The starting design is a 71-residue helical minibinder that lays its third helix across a largely helical face of the target, a bacterial VapC family toxin from a type II toxin-antitoxin system. Every structure and every judgement of binding here comes from computation, not from experiment.

Target sequence: MSSYLLDSDVIISFLRGEDKTINLLEDLEKIAGVPATSPICIAEVQAGVKPGEEERTNNFLDSLKIYVLDRKIANKAGEYIREYKRKGVTLLLPDALIAATCTINNIPLATYNTKHYPMPEIKFVQSFLK

Starting design: SKTLSDEEWDELQALLDRIEDPNDNAAFALLKRLTAILDPEVQLSILYRARLAGQIREQQRRRARERERRQ

Predicted starting complex, target first:
Amino acid sequence: MSSYLLDSDVIISFLRGEDKTINLLEDLEKIAGVPATSPICIAEVQAGVKPGEEERTNNFLDSLKIYVLDRKIANKAGEYIREYKRKGVTLLLPDALIAATCTINNIPLATYNTKHYPMPEIKFVQSFLK
Amino acid sequence: SKTLSDEEWDELQALLDRIEDPNDNAAFALLKRLTAILDPEVQLSILYRARLAGQIREQQRRRARERERRQ
Repeated sequence: MSSYLLDSDVIISFLRGEDKTINLLEDLEKIAGVPATSPICIAEVQAGVKPGEEERTNNFLDSLKIYVLDRKIANKAGEYIREYKRKGVTLLLPDALIAATCTINNIPLATYNTKHYPMPEIKFVQSFLK
Repeated sequence: SKTLSDEEWDELQALLDRIEDPNDNAAFALLKRLTAILDPEVQLSILYRARLAGQIREQQRRRARERERRQ
């Protein structure tokens, strides 16, 4: 596995020093390359930064690969929203963009909130599942 | 891309020893500067491992304090 995308909940958990996430990321580092994230996740993390946390937060984010949002990802996110709306499921734009990033780049998603990603083609990093 | 001099390699080793403190932002900033000449993917790998190691070390220190309090 050459890369995997950290959802914002995983990044926040790591920055808080939560043992489970630290141990899971340590195990992943032994078998995988540099983890990645999305500008969407960066925005969500930055929105919750408190005074005195800025430098440490930015240092961690600076160590991650970033999959930028381009036209293909934007189109795919819109397709997801339209498809799931027809099924009676409202996808939030941030979740659809994260899912589209994973689909277009063919990379798994590390998240604790799999219910946010009902698409069957989304691959989850298994160690983060219960 | 360019390689690091012997002196720069020695500085990098000293920084890796310091980086185990996750709150030592100055050590991390210097690590970023010294590794900036490397391929971007290699630099990210070093920086990520450094942040991960710092959190693991802090976890270990916290667990050691908990064991001492229970004794």

In the third helix of the binder, L44, Y48 and L52 cover a mostly nonpolar surface that includes target F14, L25, V34, P35, F60 and L64. Beside them, R51 and Q55 reach target F60 and F14 respectively, and R49 pairs with target E29. Near the end of the helix, Q59, R62 and R63 gather around target D19. The second helix adds a polar flank, where N25 hydrogen-bonds to target E55 and N59, and K32 forms a salt bridge with target D62. Each new design is made from, and compared with, the best one so far, called the working design. Residues belong to the binder unless they are identified as the target's.

The first design, carrying K32L and I56K, is predicted to bind less tightly than the starting design. Leucine cannot keep the salt bridge from K32 to target D62, and lysine puts a charge where I56 rests against target E26. The variant has no reliable placement, so its new contacts are unknown, and both edits are dropped.

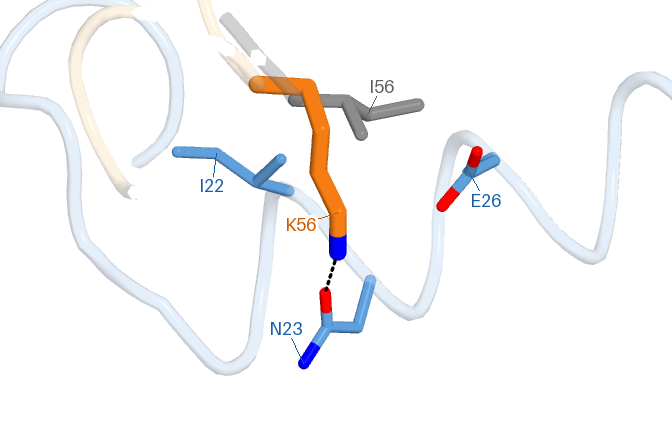
I56K beside target I22, N23 and E26, with the old side chain in gray, the new one in orange and target residues in blue. These views use one predicted model apiece and draw its polar contacts as dashes; the discussion ignores those that don't recur across predictions.

Under R51Q and Q55R, predicted binding is better. Glutamine at 51 still lies against target N59 and F60, and arginine at 55 against target F14 and I22, although the hydrogen bond to the target F14 backbone is lost and the new charge sits near target R56. Elsewhere, I56 reaches target I22 and E58 pairs with target R56, while L52 leaves target E26. The gains may outweigh the nearby like charge, but neither edit can be credited alone. This becomes the working design.

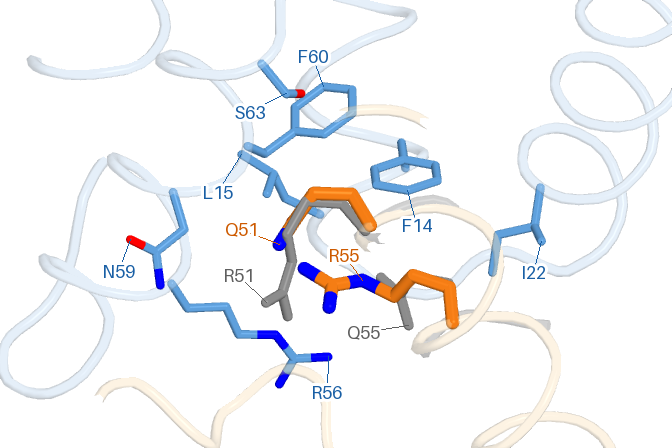
Q55R and R51Q with target F14, L15, I22, R56, N59, F60 and S63.

With N23P and Q51H, computed binding comes out weaker than for the working design. Binder N23, in a loop, hydrogen-bonds to target R56, whereas proline only grazes target N59. Histidine keeps the packing at 51 and adds a hydrogen bond to the target N59 backbone. The lost loop contact is a plausible cost, though histidine may also contribute. Neither edit is kept.

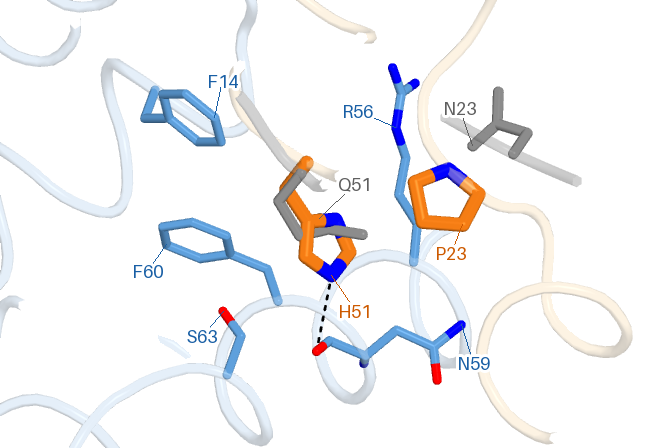
Q51H and N23P with target F14, R56, N59, F60 and S63.

With L47F and Q51H, the binder is expected to hold the target less tightly. Phenylalanine extends the contact at 47 from target S63 to target D62 as well, and histidine again bonds to the target N59 backbone. These additions do not explain the decline. L44 does cede target V34 to Y48, which may reflect a small shift of the helix. The working design stands.

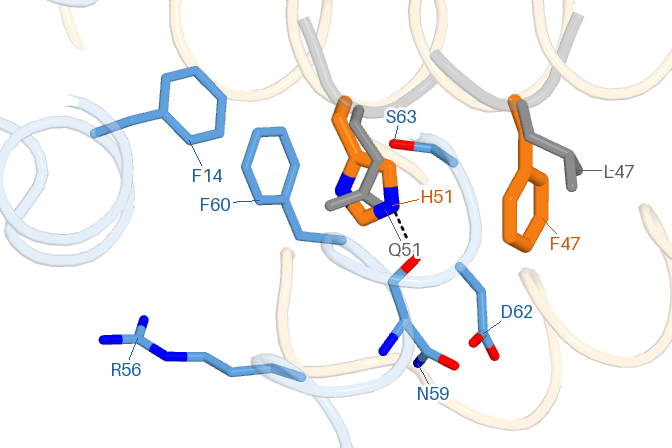
Q51H and L47F with target F14, R56, N59, F60, D62 and S63.

The design with N25W and L47Y is modelled as binding less tightly than the working design. Tryptophan stays against target E55 but gives up the asparagine's hydrogen bonds to target E55 and N59. Tyrosine meets only target S63, as leucine does, and L44 again loses target V34 to Y48. The extra bulk appears to bring little in return, and the pair is set aside.

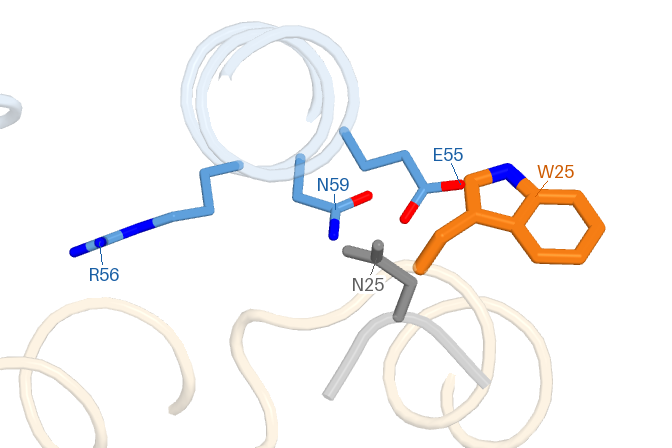
N25W beside target E55, R56 and N59.

Under F28D and R62P, predicted binding is far worse. The edits remove a ring that rests on target N59 and a salt bridge to target D19, and no dependable bound arrangement emerges. Aspartate may be repelled by the acidic target surface nearby, while proline, lacking a backbone NH, may disrupt the third helix. Both are discarded.

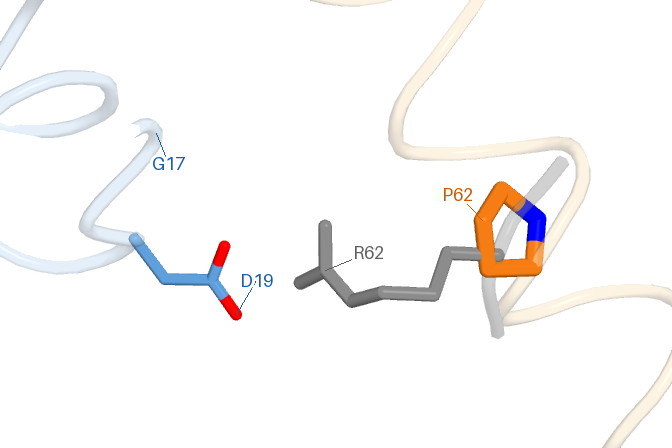
R62P near target G17 and D19, with the variant laid onto the earlier design's pose.

With Y48I and R55E, computed binding comes out far weaker. Y48 spans target E29, P35, F60 and L64, a surface that the smaller, branched isoleucine probably cannot cover. Glutamate shortens the side chain lying on target F14 and I22 and reverses its charge. The variant's position is too uncertain to show which change matters, and neither is retained.

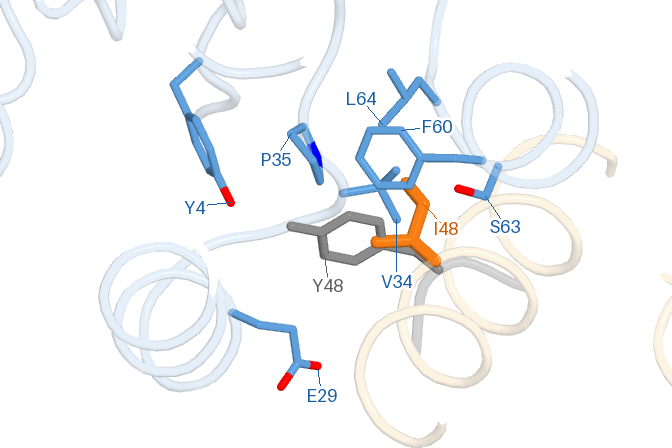
Y48I, laid onto the earlier design's pose, with target Y4, E29, V34, P35, F60, S63 and L64.

With N25E and L52K, the binder is predicted to bind far less tightly. Glutamate brings a negative charge to a position that hydrogen-bonds to target E55, and lysine brings a positive one to where leucine covers target F14 and L25. Repulsion and the cost of burying a charge are both reasonable inferences, although there is no trustworthy pose to check them against. The working design is unchanged.

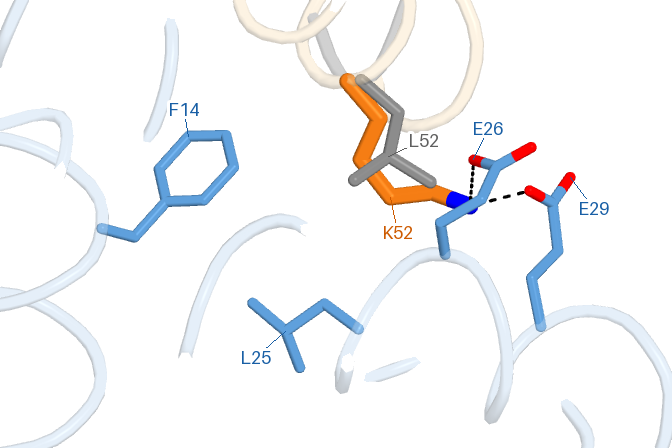
L52K with target F14, L25, E26 and E29.

The N25Y and R55A design is expected to bind less tightly than the working design. The binder settles differently: tyrosine finds no lasting partner in place of the hydrogen bonds to target E55 and N59, and alanine touches target F60 instead of target F14 and I22. Losing both holds together may be what lets the binder move. The edits are not carried forward.

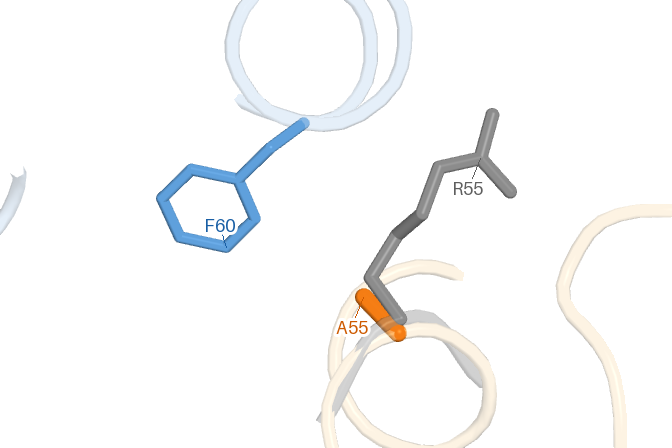
R55A near target F60, with the old binder laid onto the new pose.

Under I37K and Y48F, modelled binding improves. Phenylalanine covers target E29, P35, F60 and L64 just as tyrosine does, so the hydroxyl seems dispensable at this largely nonpolar site. Position 37, in a loop, has no stable contact before or after. L52 regains target E26, and E58 loses its salt bridge to target R56. The contacts do not clearly account for the gain, and both edits enter the working design.

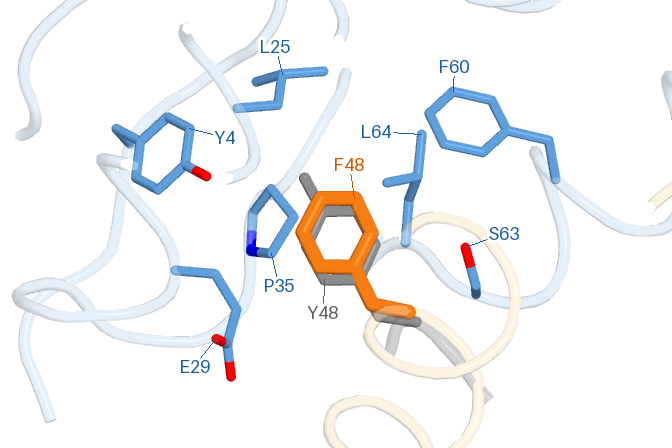
Y48F with target Y4, L25, E29, P35, F60, S63 and L64.

With L52Y and R55Y, predicted binding comes out far weaker than for the new working design. Tyrosine at 52 hydrogen-bonds to target E26 but abandons the leucine's contacts with target F14, L25 and E29. At 55, the hydrogen bond that arginine now makes to the target L15 backbone gives way to one with target R56, and Q59 loses its bond to target N23. The new polar contacts seem a poor exchange for the leucine's fit, and both edits are dropped.

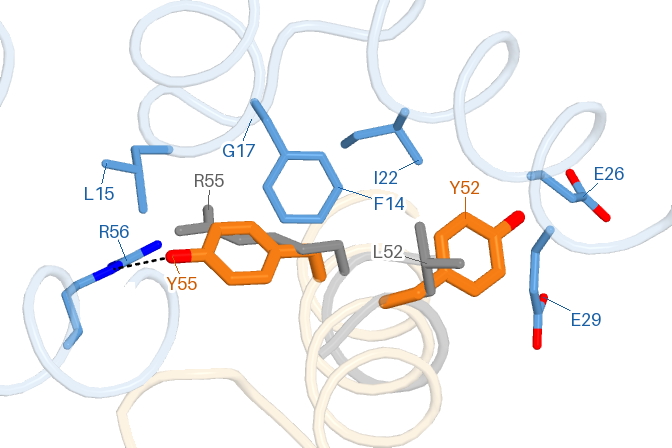
R55Y and L52Y with target F14, L15, G17, I22, E26, E29 and R56.

With F48G and R55F, the modelled binder appears to hold the target less tightly. Glycine removes the ring at 48 and only brushes target P35. The binder takes a different pose, with F55 against target F14, N59, F60 and S63. That packing apparently fails to make up for what is lost, and glycine may also loosen the helix. Neither edit is adopted.

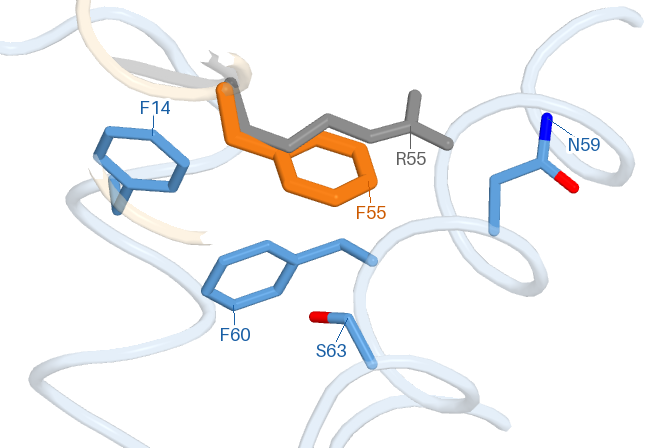
R55F with target F14, N59, F60 and S63, the old binder laid onto the new pose.

The design carrying F48Y and R55E is predicted to bind far less tightly. The binder again shifts, moving residue 48 toward target V34, S63 and K65, and residue 55 onto target N59 and F60. Because tyrosine at 48 supports the original pose in earlier designs, glutamate is the likelier cause, even though it might have been expected to complement target R56. The working design keeps F48 and R55.

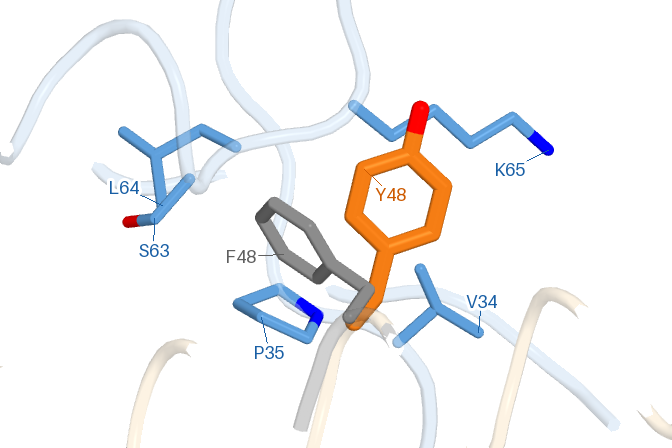
F48Y with target V34, P35, S63, L64 and K65, the old binder laid onto the new pose.

Under D21S and L30K, computed binding is better. Neither position touches the target steadily before or after, and the only change at the interface is that binder N23 no longer packs against target R56, so the contacts do not explain the result. Both edits make the binder more positive, which might suit this acid-rich face of the target. They join the working design together.

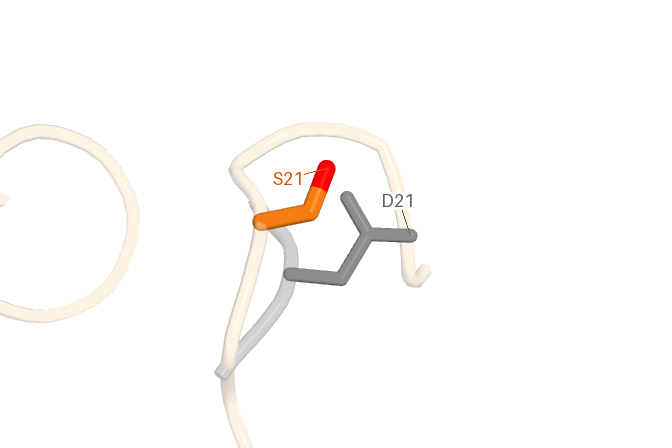
D21S, with no target residue close enough to be drawn.

With T3D and R49K, predicted binding comes out about equal to that of the working design. Position 3 has no persistent target contact in either form. Lysine at 49 preserves both the packing and the salt bridge with target E29, suggesting that either long cation can serve. With no clear gain, the edits are not kept.

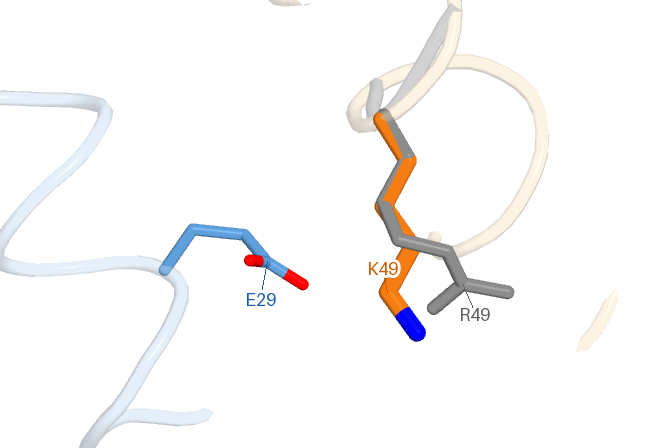
R49K beside target E29.

With N25F and R49K, the binder is expected to bind about as tightly as before. Lysine again pairs with target E29. Phenylalanine trades the hydrogen bonds at 25 for packing against target E55 and R56, while F28 leaves target N59. The asparagine's bonds thus seem replaceable in some settings, but the working design stays as it is.

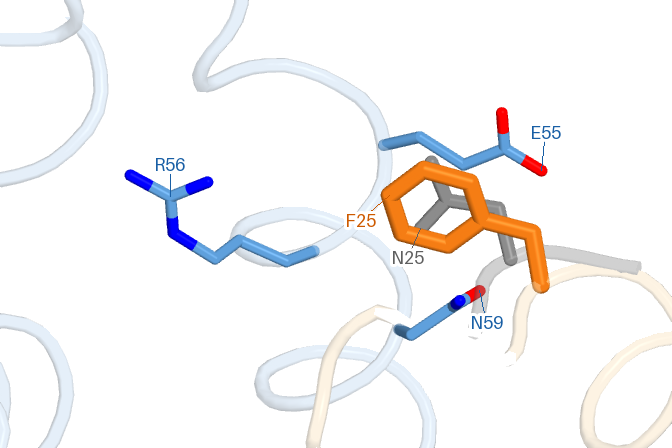
N25F beside target E55, R56 and N59.

The Q51F and R55A design is modelled as binding about as tightly as the working design. Alanine keeps only target F14 of the arginine's partners, while phenylalanine widens the contact at 51 from target F60 to include target F14, L15 and N59. The ring, one helical turn away, plausibly takes over surface that arginine vacates. The pair is not carried forward.

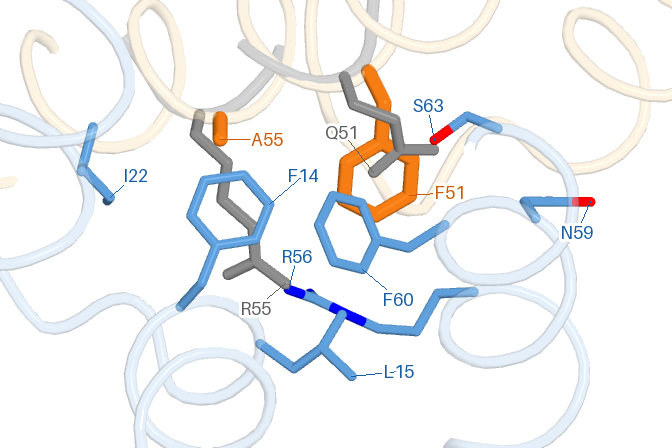
Q51F and R55A with target F14, L15, I22, R56, N59, F60 and S63.

Under E41H and L47F, predicted binding is worse. Histidine exchanges a salt bridge with target K65 for contact with target V34, and phenylalanine reaches nothing beyond target S63. F48 also loses target L64, and R49 its salt bridge to target E29. The lost charge pairs may explain the decline, and both edits are discarded.

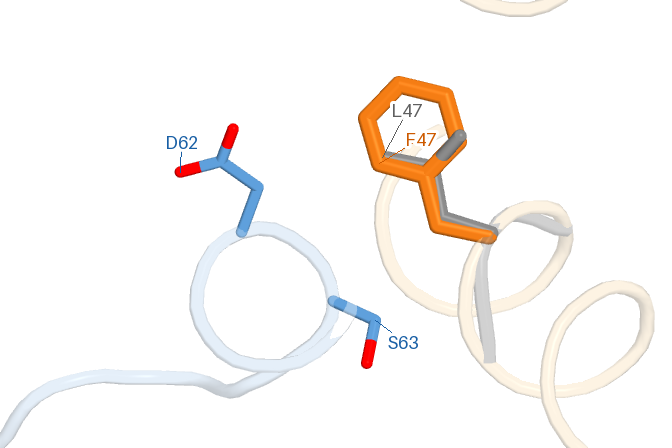
L47F beside target D62 and S63.

The best design overall is therefore the working design carrying D21S, L30K, I37K, Y48F, R51Q and Q55R. It is predicted to bind far better than the starting design, and its interface is modelled with confidence.

Final design: SKTLSDEEWDELQALLDRIESPNDNAAFAKLKRLTAKLDPEVQLSILFRAQLAGRIREQQRRRARERERRQ

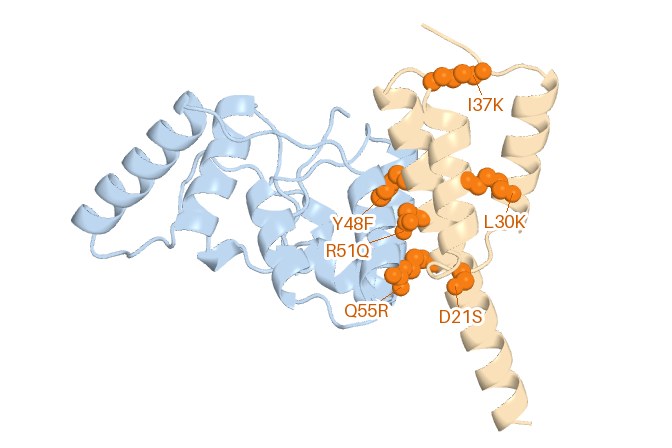
The final complex, with the target in pale blue, the binder in pale orange and side chains that differ from the start as orange spheres.

Against this target, the predictions favor a helix with a nonpolar middle: leucine at 44, an aromatic ring at 48 over target P35, F60 and L64, and leucine at 52 against target F14 and L25. Positions 51 and 55 appear to share the surface around target F14, L15 and F60, where glutamine with arginine and phenylalanine with alanine do about equally well. Complementary charges surround this core, with K32 facing target D62, E41 facing target K65, arginine or lysine at 49 facing target E29, and R62 and R63 facing target D19. Binder N23, N25 and Q59 supply hydrogen bonds, though phenylalanine is tolerated at 25, and added positive charge outside the interface may help.

Since the edits come in pairs, individual liabilities remain inferences. The predictions nonetheless argue against glutamate at 55, smaller side chains at 48, lysine or tyrosine at 52, aromatic rings at 47, histidine at 51, acidic residues at 25 or 28, proline in the binding helix, and giving up the salt bridges to target D19, D62 and K65.